Biochemist: The target is a YhcH/YjgK/YiaL family protein from Gammaproteobacteria.

Its sequence is: MIIGHVDTLQLAGLPGVLLAILSRPDCALSALQHRDDGRWQPEGEDWYCTIGPAMTQPGSQRHTEYHNDWLDIQLMLDGEEEINADPLPQVHPDFVEKKPDLFIVPSPHLTQSIRLLPGYFAVLFPGEPHQALCAVGQPAGVRKAVFKIPRTLISENM

The starting minibinder is: QLHLSKSFKRQLKFFLAFLKFMAKKAEEGEDDYDDDDDDEEEQLEGAAQLKEQLLKEFLAAYKRAQ

This is the structural model for those sequences.
């Protein structure tokens, strides 16, 4: 789990492949903020980014999930959210795979609370449980960019 | 005169963007666009709550303008 800001990418301790992705001119905060909503994948890349609106809710109403084959970069574009997470994997063979590579943690133990404002990001590695889109105060609409990076890019290029 | 706050206008913009985004997902099909981490049912519930809040604020502003 890594927390950082796009203005200080060098200080976040990012793996080189993630630093390269976030350092692209088309991944600059202003570029992402002006991009249309939807899924975007640069030609020839194995990662993709989904930009769009989302609704925050009280944490008691948010599910907790993890991935096995992908990692997330969750970057706030407009508004704010709280992400509850933990660096210890909470993987179990009996947990429900609700969608391809999206596993639900029914009784999570989350020790970390991450507040994202515009320009802030969180990197969530495979196996790391996270409860995204928790409201900061009242439920509200936000706009965010979610990068999906194959774990093979990290293990091959570290 | 009808006066709507900056917060109302901002949240209305998010709500309208959300409706457009969900319509795009429905048109393209779940397989083409189901790569987000969000539960669609939870997101739709959140949007319904925002709609109710916006309607309440609009009606209050309308009554004040009468």
């Amino acid at each position: 789990m890594i927390i950082g800001h796009v203005d200080t990418l060098q200080l976040a301790g990012l793996p080189g492949v993630l630093l390269a992705i976030l350092s692209r001119p088309d991944c600059a905060l202003s570029a992402l903020q002006h991009r249309d909503d939807g899924r975007w994948q640069p030609e020839g890349e194995d990662w993709y980014c989904t930009i769009g609106p989302a609704m925050t809710q009280p944490g008691s109403q948010r599910h907790t999930e993890y991935h096995n084959d992908w990692l997330d970069i969750q970057l706030m574009l407009d508004g704010e959210e709280e992400i509850n997470a933990d660096p210890l994997p909470q993987v179990h063979p009996d947990f429900v795979e609700k969608k391809p590579d999206l596993f639900i943690v029914p009784s999570p133990h989350l020790t970390q609370s991450i507040r994202l404002l515009p320009g802030y990001f969180a990197v969530l590695f495979p196996g790391e449980p996270h409860q995204a889109l928790c409201a900061v105060g009242q439920p509200a609409g936000v706009r965010k960019a979610v990068f999906k990076i194959p774990r093979t890019l990290i293990s091959e290029n570290m | 005169q009808l006066h709507l706050s900056k917060s109302f206008k901002r949240q209305l913009k998010f709500f309208l963007a959300f409706l457009k985004f969900m319509a795009k997902k429905a048109e393209e099909g779940e397989d083409d666009y189901d790569d987000d981490d969000d539960d669609e049912e939870e997101q739709l519930e959140g949007a319904a709550q925002l709609k109710e809040q916006l309607l309440k604020e609009f009606l209050a502003a309308y009554k004040r303008a009468q």

Structural biologist: The structures and the effect of every mutation are computed predictions, not measurements.

Biochemist: What does D38L+E45M do to the binder?

Structural biologist: In the starting design, our reference, loop residue D38 grazes target K99 and L133, while E45 in helix 2 grazes target Q57. Computed binding drops sharply. The binder can no longer be placed reliably, and such faint original contacts don't explain why.

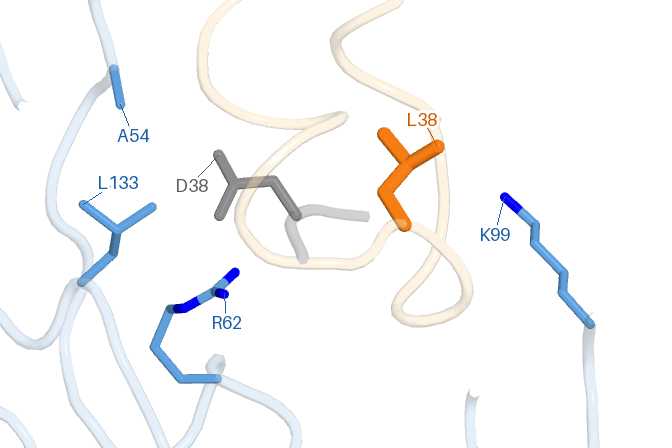
D38L is shown with target A54, R62, K99 and L133, the old side chain in gray, the new one in orange and target residues in blue. These views use one predicted model apiece and draw its polar contacts as dashes; only those that persist from model to model count as bonds in the text.

Biochemist: What about R10Y+F18V, in helix 1?

Structural biologist: R10 forms a salt bridge with target D78, and F18 rests on target P53 and M55. Computed binding goes down. Y10 finds no stable partner, while V18 touches target P53, A54 and M55. Either the lost charge pair or the smaller hydrophobic side chain could be responsible.

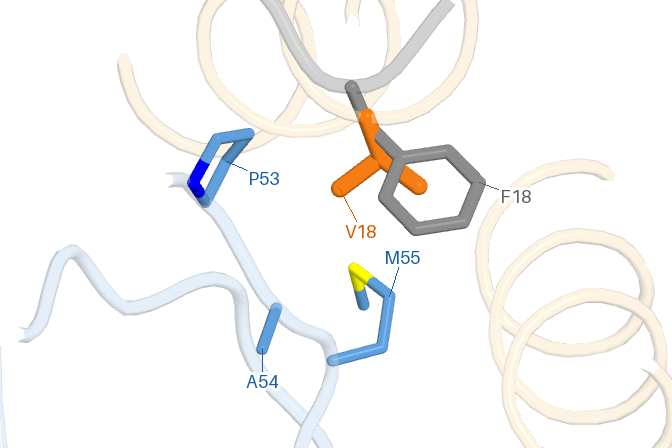
F18V is shown with target P53, A54 and M55.

Biochemist: And D39W, in the loop?

Structural biologist: D39 pairs with target K98. Computed binding stays about level. W39 lies against target H63, so new packing may offset the lost salt bridge. The mutation isn't kept.

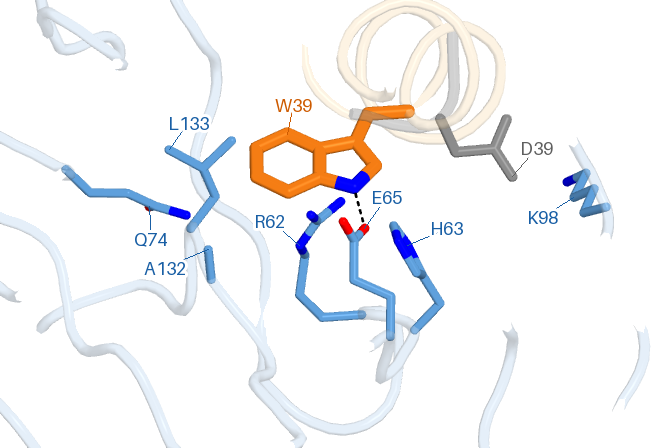
D39W is shown with target residues including H63 and K98.

Biochemist: How does D39N+Q43R fare?

Structural biologist: Besides D39's bridge, this involves Q43 in helix 2, which sits against target A54 and M55 and hydrogen-bonds to the latter's backbone. The pair lowers computed binding. N39 only brushes target K98, R43 has no lasting contact, and binder Q11 and D37 lose interactions too. Since D39 was replaceable before, I suspect Q43R, though it isn't isolated.

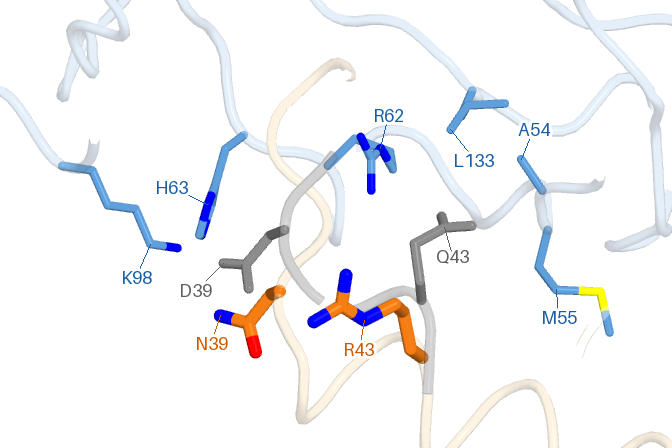
D39N+Q43R is shown with target residues including A54, M55 and K98.

Biochemist: What happens with Q11F+D37E?

Structural biologist: Q11 in helix 1 touches target A140 and hydrogen-bonds to the backbone of target G141. The binder's loop residue D37 bridges to target K148, close to the target's acidic E65 and D72. Computed binding falls. F11 has no steady partner, E37 skims target L133, and binder F14 shifts from target D78 and V142 toward P53 and M55.

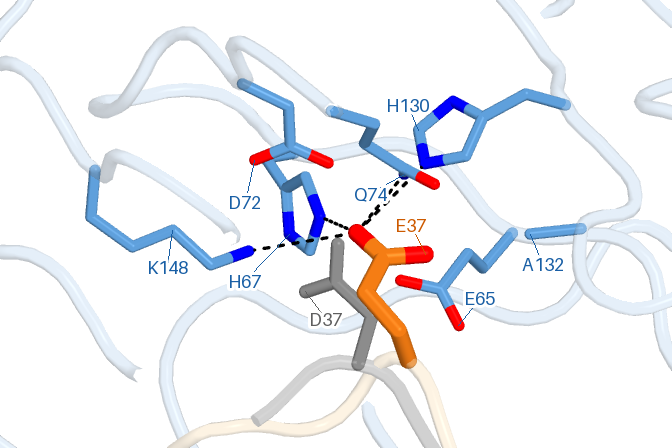
D37E is shown with target residues including E65, D72 and K148.

Biochemist: And D37E alone?

Structural biologist: The same bridge to target K148 is at stake, and computed binding hardly moves. E37 touches target V146 and makes a backbone hydrogen bond to target R62, while binder D36 settles against K148. That points to Q11F as the previous variant's problem, plausibly because a phenyl ring cannot replace glutamine's hydrogen bond.

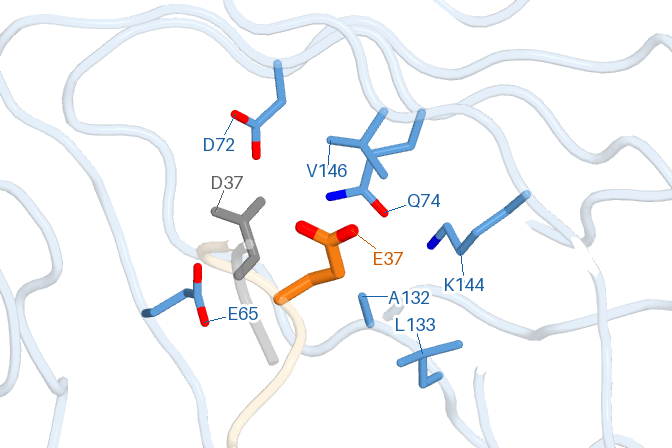
D37E is shown with target residues including E65, D72 and V146.

Biochemist: What does Q11P+A17L do?

Structural biologist: Q11 holds target A140 and G141, and A17, further along helix 1, touches target P53. Down goes computed binding. P11 loses its hold, L17 stays on P53, and binder F18 leaves it, though binder K13 gains a bridge to target D78. Proline may disturb the helix as well as removing a hydrogen bond, or leucine may crowd F18.

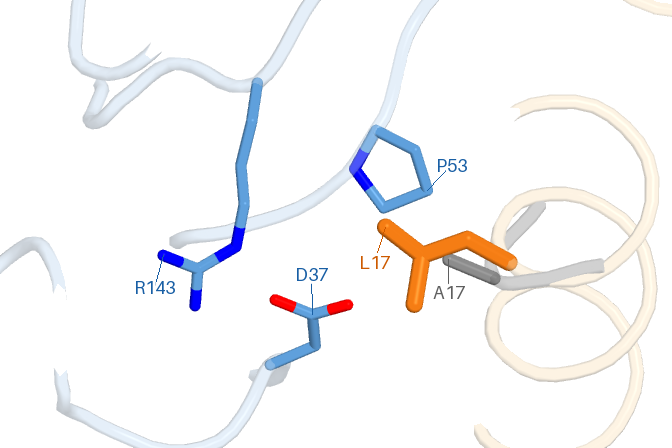
A17L is shown with target D37, P53 and R143.

Biochemist: How about F21Y+K24R?

Structural biologist: In helix 1, F21 covers target D37, G52 and P53, and K24 hydrogen-bonds to the backbone of target D37. Computed binding is essentially unchanged. Y21 keeps all but the G52 contact and R24 makes the same bond, as might be expected of conservative substitutions.

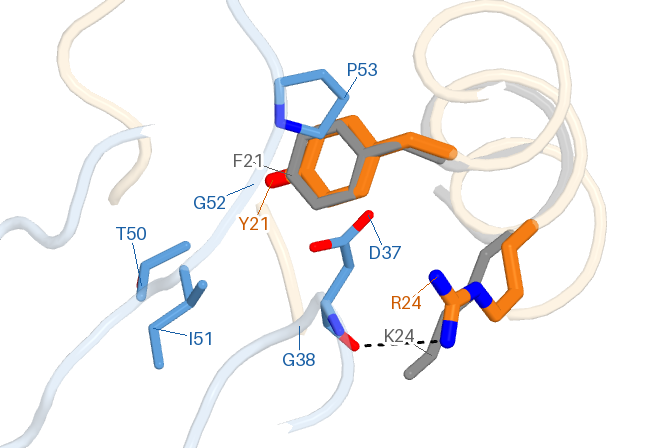
F21Y+K24R is shown with target residues including D37, G52 and P53.

Biochemist: And E42N+E45R, in helix 2?

Structural biologist: E42 forms a salt bridge with target R62, while E45 just reaches target Q57. There is little change in computed binding. N42 makes a backbone hydrogen bond to Q57, R45 grazes target Q57 and Q61, and binder D37 loses its bridge to target K148. Neither bridge seems indispensable.

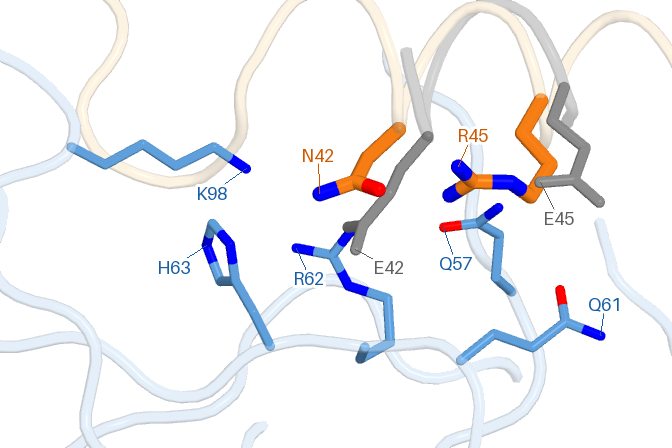
E42N+E45R is shown with target residues including Q57, Q61 and R62.

Biochemist: What comes of Y33H?

Structural biologist: Y33, in the loop, leans on target R39. Computed binding holds steady. H33 only brushes target K99, and binder E42 gains a hydrogen bond to the backbone of target H63. The tyrosine's packing may be minor, or compensated.

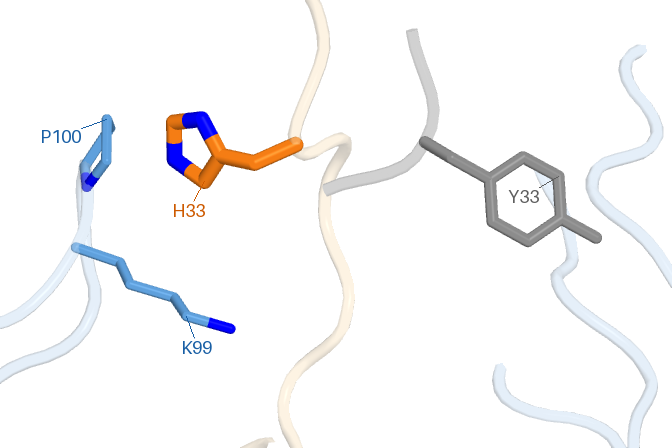
Y33H is shown with target K99 and P100, with the old binder laid onto the new pose.

Biochemist: What about A47K+Q49V?

Structural biologist: Both are in helix 2, with A47 against target M55 and Q49 lightly touching target Q61. Computed binding declines, so the starting design remains the reference. K47 scarcely meets M55, V49 has no stable contact, binder Q11 loses its hold, and binder D37 loses its salt bridge. A long, charged lysine may fit poorly against methionine and displace the binder, but V49 could contribute.

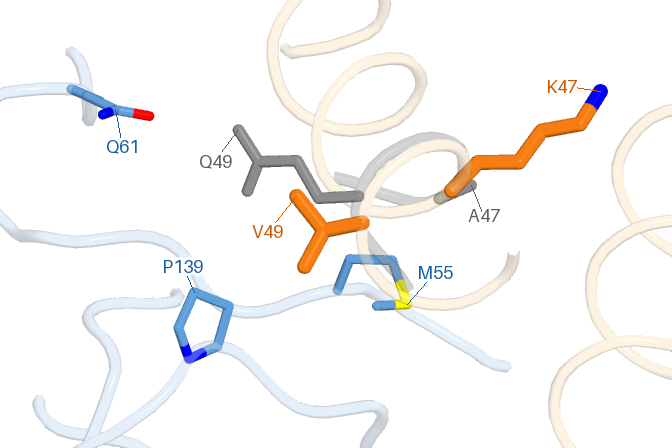
A47K+Q49V is shown with target M55, Q61 and P139.

Biochemist: And E42Q?

Structural biologist: E42 pairs with target R62. Computed binding goes up, and this variant becomes the reference. Q42 hydrogen-bonds to R62 and to the backbones of target Q61 and H63, and packs against R62 and H63. Binder Q53 also gains a bond to the backbone of target P139. An amide can both donate and accept hydrogen bonds, which probably suits this site, while the shorter asparagine tried earlier may lack the reach.

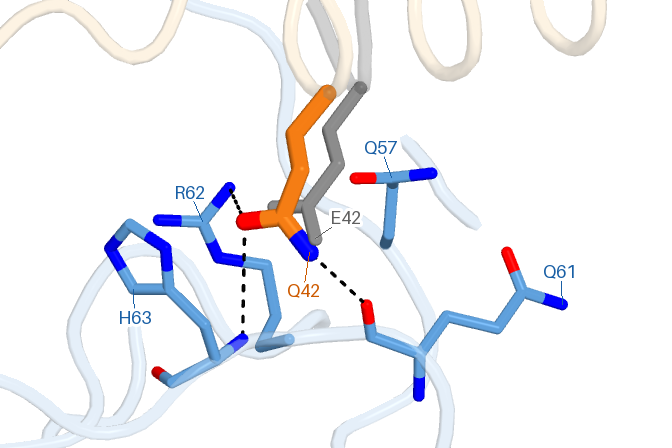
E42Q is shown with target Q57, Q61, R62 and H63.

Biochemist: How does D38Y+Q42H compare?

Structural biologist: D38 grazes target K99, and Q42 makes the network just described. Computed binding goes down steeply. Y38 skims target P53 and A54. H42 engages target Q57 and Q61 but leaves R62 and H63, and binder Q53 loses its bond. The broken network is a plausible cause, although both variants replacing D38 fare very poorly.

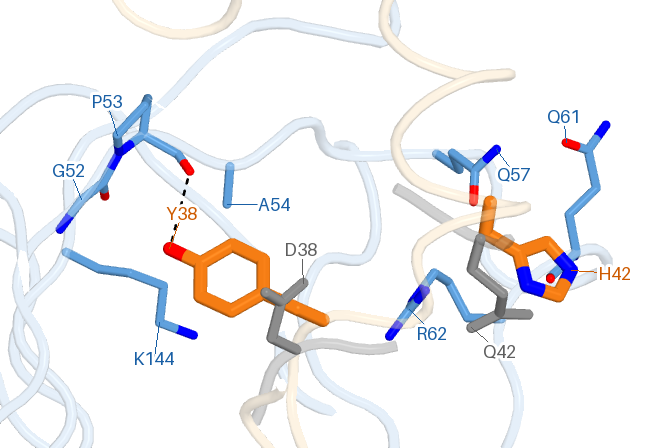
D38Y+Q42H is shown with target residues including P53, A54, Q57 and Q61.

Biochemist: What does F18R+Q53K do?

Structural biologist: F18 lies on target P53 and M55, and Q53 in helix 2 bonds to target P139. The result is a large fall in computed binding. R18 still reaches both partners, K53 merely brushes target Q138, binder Q11 loses its contacts, and binder Q43 stops packing against M55. Charge on that nonpolar patch is probably costly, though the mutations' effects can't be separated.

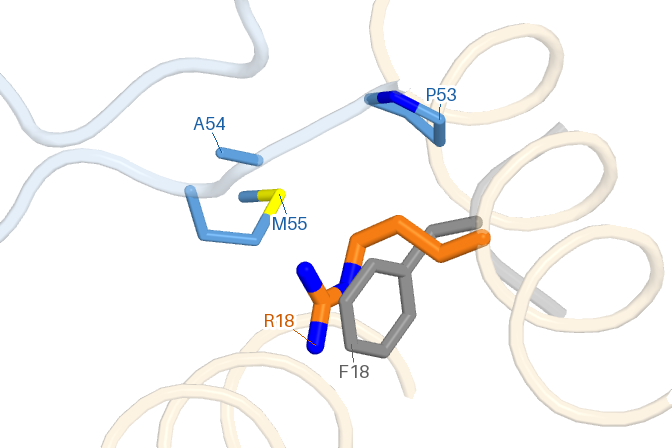
F18R is shown with target P53, A54 and M55.

Biochemist: And F14L+D35M?

Structural biologist: F14 in helix 1 contacts target D78, G141, V142 and R143. D35 in the loop bridges to target R39, and both touches and hydrogen-bonds to target T50. Computed binding rises, and both mutations join E42Q in the reference. L14 keeps G141 and V142, while M35 stretches across target T50, I51, G52 and K144. Binder D32 gains a backbone bond with R39 and binder D37 engages target E65 and H67, though binder K24 loses its bond. Methionine's flexible, nonpolar chain may suit these strands, but neither mutation is tested alone.

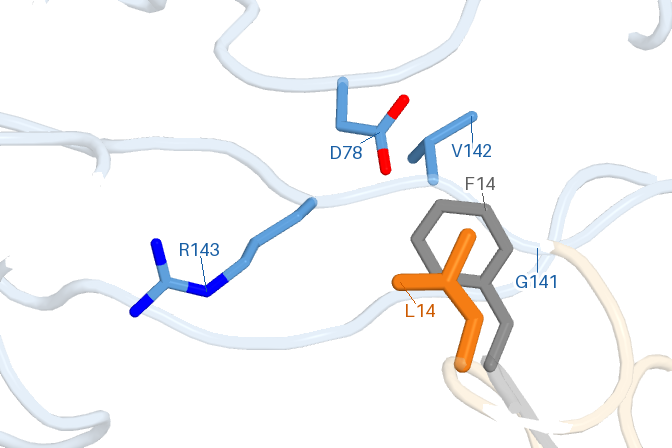
F14L is shown with target D78, G141, V142 and R143.

Biochemist: What happens with Q11L+D32H?

Structural biologist: Q11 holds target A140 and G141, and loop residue D32 bonds backbone to backbone with target R39. Computed binding drops a long way. H32 preserves that bond, but L11 has no steady contact. Binder R10 picks up the G141 backbone, and binder D38 loses a backbone bond to target K99. Losing glutamine's amide is the likelier cause, in line with the other Q11 variants.

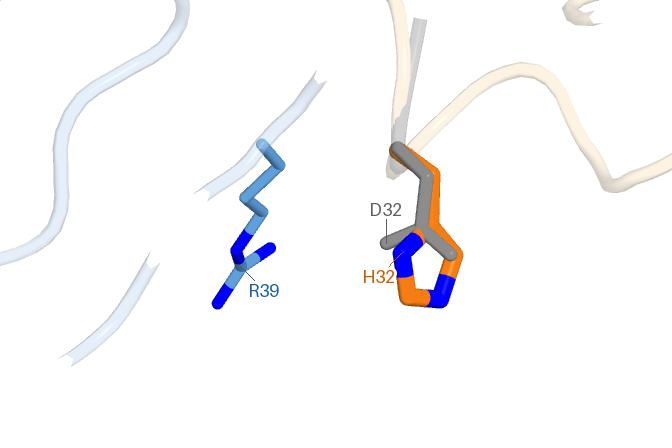
D32H is shown with target R39.

Biochemist: Which design comes out best overall?

Structural biologist: The one carrying F14L+D35M+E42Q, with a confidently predicted interface and computed binding far above the start.

Its sequence is: QLHLSKSFKRQLKLFLAFLKFMAKKAEEGEDDYDMDDDDEEQQLEGAAQLKEQLLKEFLAAYKRAQ

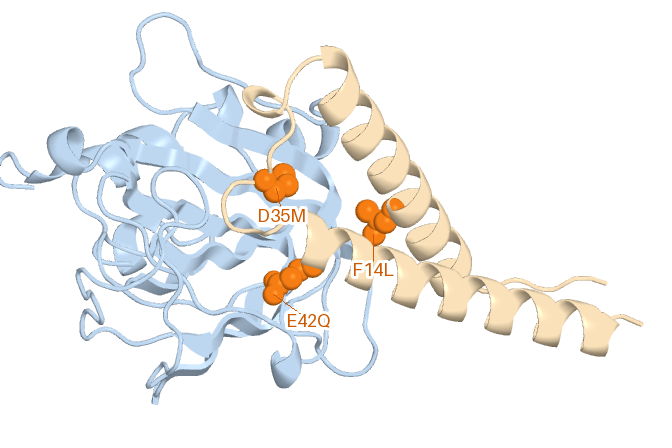
The whole final complex is shown with the target in pale blue, the binder in pale orange and the side chains changed by F14L+D35M+E42Q as orange spheres.

Biochemist: So what does this target want from a binder?

Structural biologist: The predictions favor glutamines that hydrogen-bond to the target's backbone: binder Q42 at target Q61, where it also engages R62 and H63, binder Q11 at target G141 and, less certainly, binder Q43 at target M55 and Q53 at target P139. They also favor nonpolar cover for target P53 and M55, supplied by binder A17, F18, F21, A47 and L50. Binder L14 and M35 are favored as a pair, against the target strands around V142 and T50. The binder's acidic loop meets target R62, K98, K99 and K148, although positions 37 and 39 tolerate some change.

The predictions argue against hydrophobic residues or proline at binder position 11. With the caution that the evidence comes from paired mutations, they also discourage positive charge at 18, 43 or 47, shrinking F18, and replacing R10 or D38.